The target was a DUF6957 domain-containing protein from Pseudomonas.

Target sequence: MVNELLEHVFYGPGHMLPGSGLDDELLLAAAREEFNGQQYRVVREWLILDVMVSEDFERLVSARGLQPAILFSQRVIFDSTGIKQGGVLLSGFMRHFEDCFFKAEEMVYVLGGRGARKHISMPALKELSKACKAVRQLPI

Starting nanobody (VHH), numbered sequentially along the chain: QLQLVESGGGLVQAGGSLRLSCTASGSNLDMGWFRQGPGKEREFVAVISRLGRLTYYVDSVKGRFTISRDNAKNTLYLQMNSLKSEDTAVYYCAAGTFASMEFKYWGKGTRVTVSS

Structure prediction before any mutation:
């Protein structure tokens, strides 16, 4: 299930965050009203991962209006694009995070239930990306 | 800068009804009602989405209280029926986000007293 590099990510230190306390039905309805006409996903069992990058890389990401943080989730309960994702995902870099909304480069993620915010190394992120089968090119 | 002003509180007999109003200055946010009873922490009562399509209530008021809004008048309402002594509280109007239940703007409150 989890290789050794990823064990630290899942079981290591982090900062707990509440997310939305709404049940699935109401959370889906609220997300639909909030983000009607936009691409969004509703997820549970999530982590926000602050990627440990060089200052130069952070500057490049910031120039695009983004931060070097990503969302990982093991449970996608709704995807507005209609494409079934198999329940596990990694987002692009964070544009903004407020309330229970993680606004990534590509879409908004509505965060249901408790999650955590942790740091992740680039090697660990590469392993997580392989495990998620996410096709994403990360500058190194 | 959002200002919320509640009105409609007062003294009412158990089993009676009361309607609270809250006027908002140009708000386009989700809105809700909270209350704080004597010696208690403030608690959630009801929330309504900015378009008025979604509502959510604390279990203790379901079937008795109805939240609504009139966006043309920038006014939020709480219709309270079948009032009980435990409904005695200061009621606060709030504005924020439905999905997160995070409310950033608060009124000063209006007092409701339900006598036996």

All structures and changes in binding described here were predicted by computation, and none was measured.

## Design 1: D30F

The D30F mutation was far inferior to the starting nanobody by the score. The binder's Asp30 had sat near the target's Glu34, so removing its negative charge might have been expected to help. With Phe30, however, the model could not place the nanobody reliably. A bulky aromatic ring was probably harder to accommodate there than the repulsion, and the start remained the incumbent.

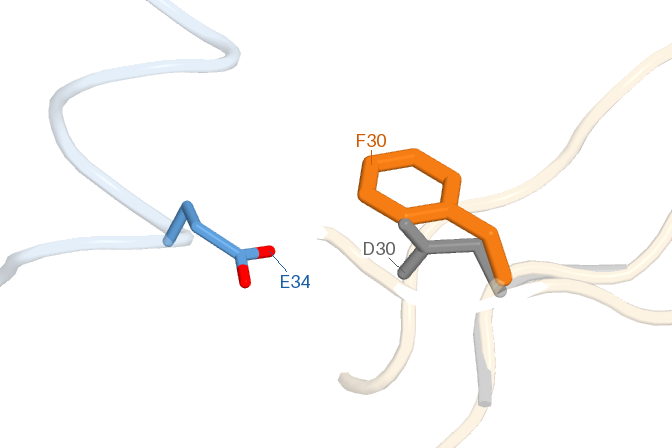
D30F laid onto the earlier design's pose, with the old side chain in gray, the new one in orange and the target's Glu34 in blue. The close-ups each come from a single predicted structure, whose polar contacts are dashed; the text counts only contacts that most of the models share.

## Design 2: S100T

S100T also scored as far inferior and was dropped. The binder's Ser100 had rested against Asp99 and Cys100 in a target loop, whereas the threonine version gave no dependable complex. Threonine keeps the hydroxyl and adds only a methyl group, which suggests there was very little spare room.

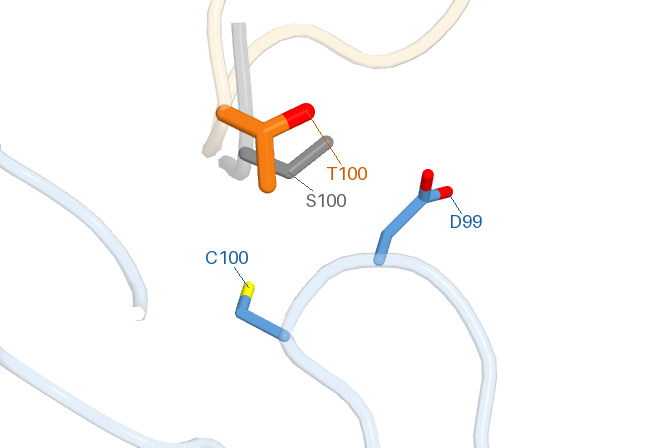
S100T beside the target's Asp99 and Cys100.

## Design 3: L51H

With L51H, the design was about level with the incumbent. The binder's Leu51 had leaned on the target's Glu33 and made a backbone hydrogen bond to it, while His51 only grazed that residue. The contacts did not explain why this loss cost so little. Leucine was retained.

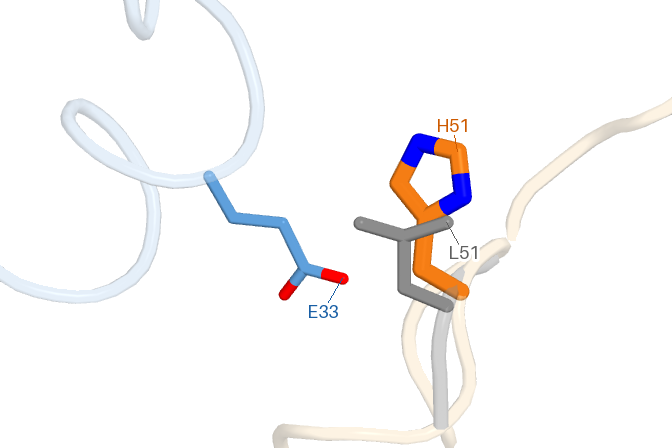
L51H with the target's Glu33.

## Design 4: A99I

A99I was far superior by the score and became the incumbent. The binder's Ala99 had made a backbone hydrogen bond to the target's Ser20 and touched Phe101. Ile99 kept both interactions and also reached the target's Ala30, Ala31 and Cys100. The likely explanation is that the larger aliphatic side chain filled a hydrophobic space between helix and strand that alanine had left partly empty.

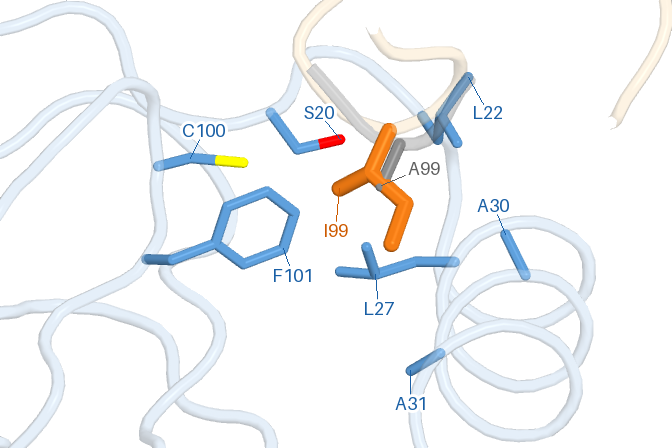
A99I among the target's Ser20, Ala30, Ala31, Cys100 and Phe101.

## Design 5: S49Y

Adding S49Y gave a far inferior design by the score, so serine stayed. The binder's Ser49 had formed a hydrogen bond with Glu33 on the target helix, and with tyrosine no convincing binding mode emerged. Both residues carry a hydroxyl, but tyrosine holds it at the end of a long, rigid ring that probably could not fit so close to the helix.

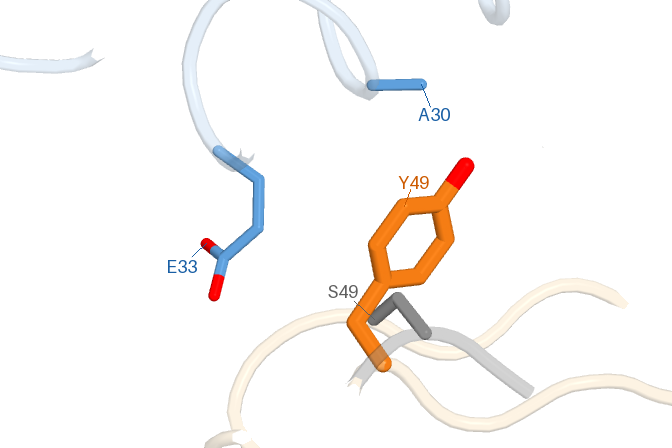
S49Y next to the target's Ala30 and Glu33.

## Design 6: F98N

The score put F98N far below the incumbent, and this inferior design was discarded. The binder's Phe98 had covered a nonpolar patch made of the target's Leu22, Leu26 and Ala30. With Asn98, the placement of the nanobody became uncertain. A short, polar amide would be expected to cover such a patch poorly and to find few hydrogen-bond partners there.

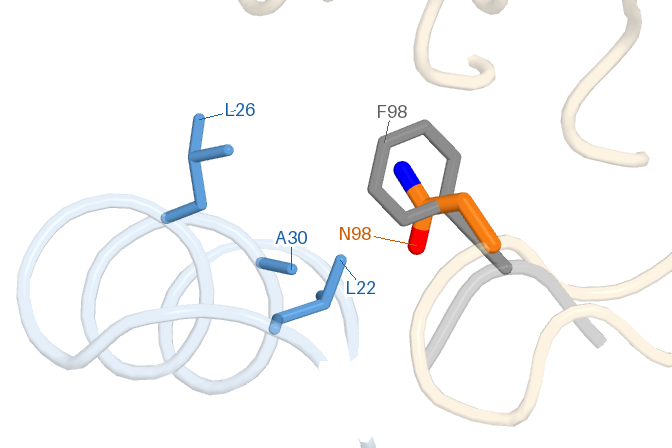
F98N facing the target's Leu22, Leu26 and Ala30.

## Design 7: K104R

K104R left the score essentially unchanged. The binder's Lys104 had formed a salt bridge with the target's Glu98, and Arg104 bridged to both Glu98 and Asp99. Charged groups give up favorable interactions with water when they pair, which may be why the added bridge brought no clear predicted gain. The incumbent kept its lysine.

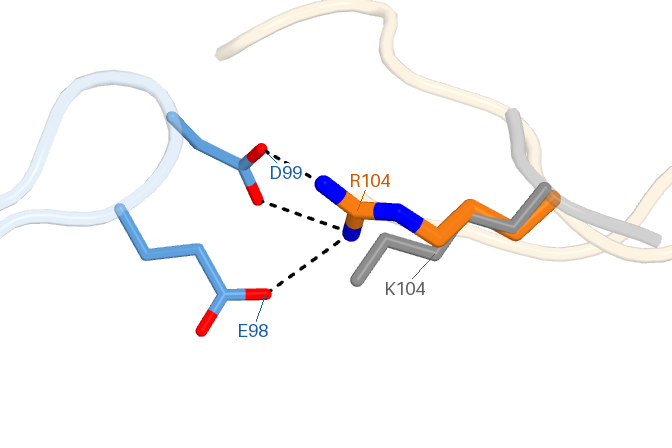
K104R near the target's Glu98 and Asp99.

## Design 8: S100R

By the score, S100R was far inferior and was not kept. In the incumbent, Ser100 lay against the target's Asp99, while Arg100 lay against Cys100 instead. The binder's Ile99 gained contact with the target's Leu27, and its Asp30 was no longer near the target's Glu34. However, the binder's Thr97 and Glu102 lost their packing against the target's Phe101 and Asp99, respectively.

A positive charge might seem suited to this acidic region, but arginine apparently displaced its neighbors. Together with S100T, this pointed to a tight limit on size.

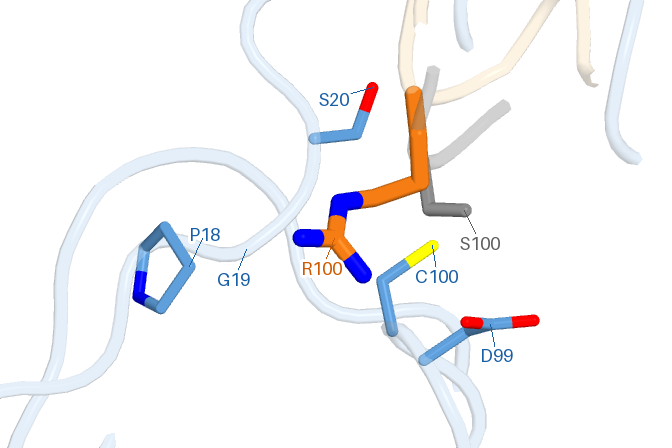
S100R with the target's Pro18, Gly19, Ser20, Asp99 and Cys100.

## Design 9: L54R

L54R proved far inferior by the score, leaving the incumbent in place. The binder's Leu54 had lain along Leu26, Ala29 and Ala30 of the target helix, and the arginine version could not be positioned with confidence. A long, charged side chain was presumably a poor match for this nonpolar face, and the target's nearby Arg32 may have added repulsion.

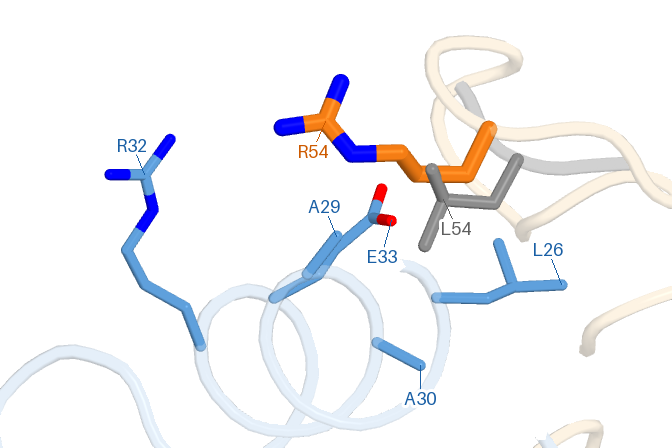
L54R along the target's Leu26, Ala29, Ala30, Arg32 and Glu33.

## Design 10: I99H

The I99H design scored as far inferior, and isoleucine was retained. The binder's Ile99 had nestled among the target's Ala30, Ala31, Cys100 and Phe101, with its backbone bonded to Ser20. Histidine yielded no trustworthy complex. The earlier gain over alanine therefore seemed to depend on shape and hydrophobicity as well as volume, since a flat, polar ring could not substitute.

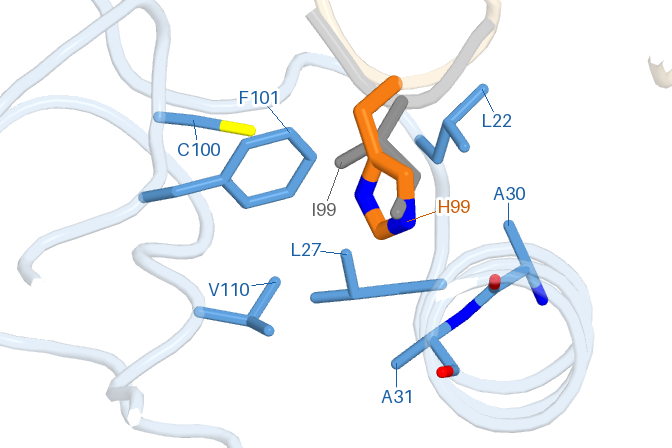
I99H surrounded by the target's Leu27, Ala30, Ala31, Cys100, Phe101 and Val110.

## Design 11: L54Y

L54Y was rejected as far inferior by the score. Of the target residues leucine had touched, Tyr54 kept Ala29 but lost Leu26 and Ala30. It met the target's Glu33 instead, as did the binder's Arg53. Like arginine, tyrosine may simply have been too large to sit well against this part of the helix.

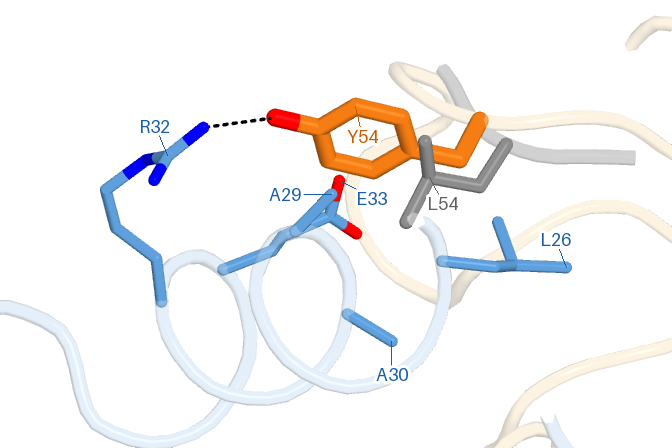
L54Y beside the target's Leu26, Ala29, Ala30, Arg32 and Glu33.

## Design 12: G52N

G52N was inferior by the score, so glycine stayed. The binder's residue 52 only brushed the target's Glu33 in either form, and the contacts offered no explanation. Glycine can adopt backbone angles that are costly for other residues, so one possibility is an effect on the shape of the binder's loop.

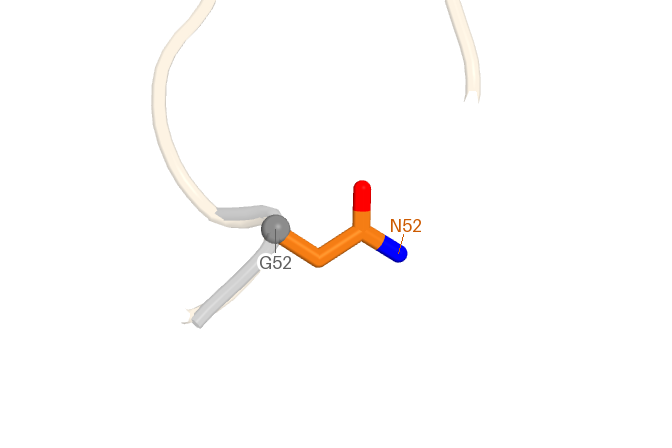
G52N on the binder, with no target residue close enough to be drawn.

## Design 13: L54V

L54V scored as superior and joined A99I in the incumbent. Val54 touched only the target's Ala29, where leucine had also reached Leu26 and Ala30, but the binder's Arg50 and Arg53 gained backbone hydrogen bonds to the target's Glu33. There were apparent costs too: the binder's Asp30 came near the like-charged Glu33, and its Ile99 and Glu102 lost packing against the target's Cys100 and Asp99, respectively.

A smaller side chain plausibly let the loop settle against the helix and form those bonds. That reading also fits the results for the much larger arginine and tyrosine.

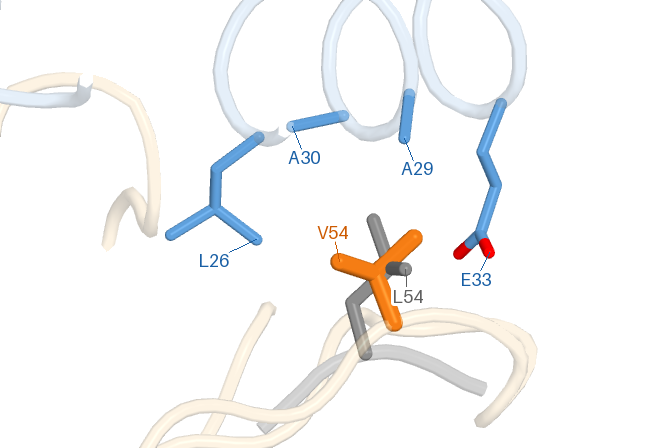
L54V with the target's Leu26, Ala29, Ala30 and Glu33.

## Design 14: G52K

Against the new incumbent, G52K was inferior by the score and was set aside. The binder's Lys52, like glycine before it, made only marginal contact with the target's Glu33, and no salt bridge appeared. The contacts again left the result unexplained, although setbacks with two different side chains suggested that the loop itself preferred glycine.

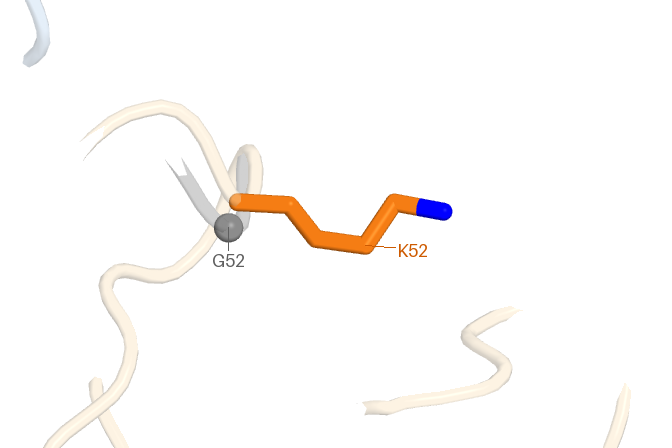
G52K on the binder, with no target residue within drawing range.

## Design 15: F98M

The F98M mutation was superior by the score and was carried forward. By this stage the binder's Phe98 touched only the target's Leu22, and Met98 contacted Ala30 instead. The binder's Arg50 gained packing against the target's Glu33 and Glu34, its Thr97 gained a hydrogen bond to Glu34, and its Asp30 was no longer close to Glu33.

Methionine is hydrophobic, unlike the asparagine tried earlier, and more flexible than phenylalanine. It may have suited the nonpolar patch while allowing nearby polar groups to line up better.

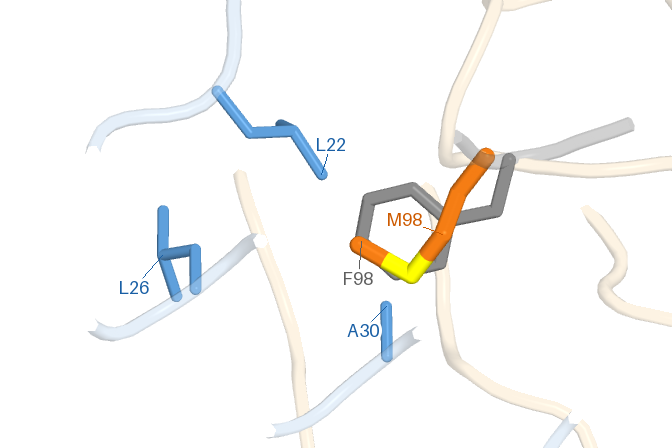
F98M near the target's Leu22, Leu26 and Ala30.

## Design 16: S49H

S49H came out inferior by the score, and the incumbent stood. The binder's His49 exchanged serine's hydrogen bond to the target's Glu33 for packing on that residue and a hydrogen bond to Glu34. The binder's Arg53 gained a salt bridge to Glu33, and its Val54 gained packing and a backbone hydrogen bond there.

Meanwhile, the binder's Arg50 lost its backbone bond to Glu33 and its packing against both glutamates. The larger ring seemed to rearrange the loop, creating new contacts that were worth less than those it disrupted.

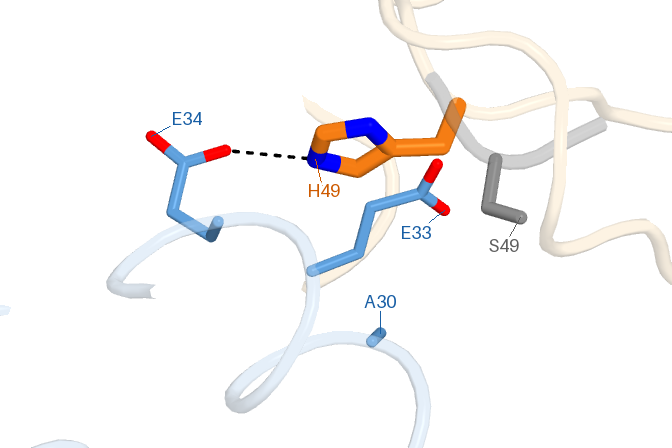
S49H beside the target's Ala30, Glu33 and Glu34.

## Design 17: S49Y

S49Y, now tested with Val54 and Met98 present, was again far inferior by the score. Replacing the binder's Ser49, which bonded to the target's Glu33, left no reliable arrangement of the two proteins. Serine was kept, and the order of serine, then histidine, then tyrosine was consistent with a penalty that grew with size.

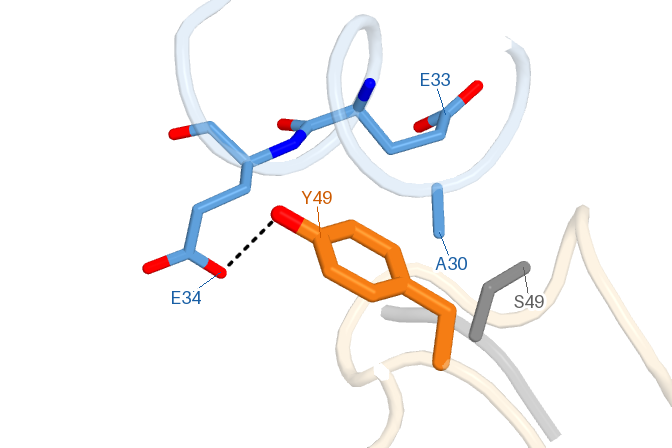
S49Y with the target's Ala30, Glu33 and Glu34.

## Design 18: T97N

T97N was superior by the score and became the incumbent. Like threonine, the binder's Asn97 formed a hydrogen bond with the target's Glu34 and rested on Phe101. The only other change was that the binder's Ile99 lost a contact with Glu34, so the contacts did not account for the gain. The amide may have offered better hydrogen-bond geometry.

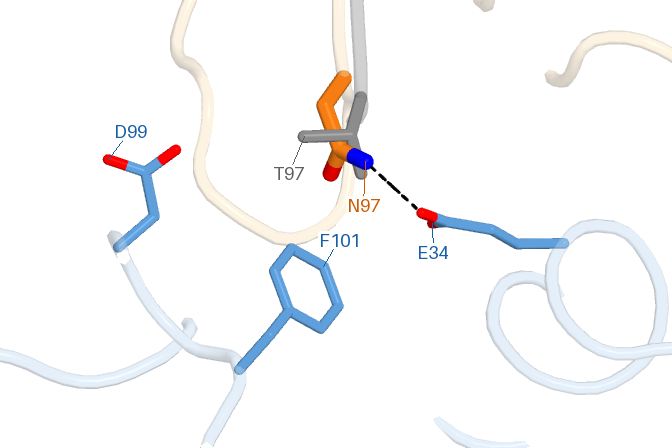
T97N near the target's Glu34, Asp99 and Phe101.

## What the predictions favored

The best design overall combined L54V, T97N, F98M and A99I. It was far superior to the start by the score, and its interface was predicted with confidence.

Final sequence: QLQLVESGGGLVQAGGSLRLSCTASGSNLDMGWFRQGPGKEREFVAVISRLGRVTYYVDSVKGRFTISRDNAKNTLYLQMNSLKSEDTAVYYCAAGNMISMEFKYWGKGTRVTVSS

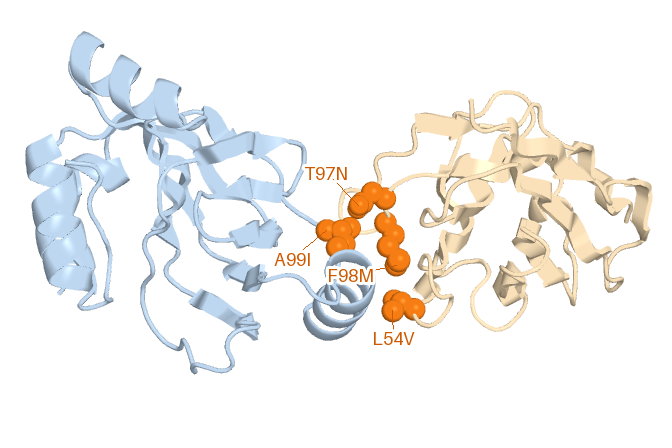
The whole final complex, with the target in pale blue, the binder in pale orange and the side chains that differ from the start as orange spheres.

The predictions favored a hydrophobic center of the right shape. The largest gain in predicted binding came from the binder's Ile99, which ended up against the target's Leu27, Ala30, Ala31, Phe101 and Val110 while keeping its backbone bond to Ser20. Along the target helix, the preferred binder residues were a flexible, nonpolar Met98 on Ala30 and a compact Val54 on Ala29. The binder's Tyr56 contacted the target's Leu26 but was never varied.

Around that center, the model favored polar partners for the target's acidic residues. The target's Glu33 took hydrogen bonds from the binder's small Ser49 and through the backbone at positions 50, 51 and 53, while Glu34 paired with the binder's Arg50 and Asn97. Lysine or arginine at binder position 104 served about equally well opposite the target's Glu98.

On the binder, the changes to avoid were polar residues at 98 or 99, anything larger than serine at 49 or 100, long or aromatic side chains at 54, phenylalanine at 30 and replacement of Gly52. Against this target, the predictions favored side chains that fitted the available space and preserved the hydrogen bonds around them, even when a larger residue offered extra contacts.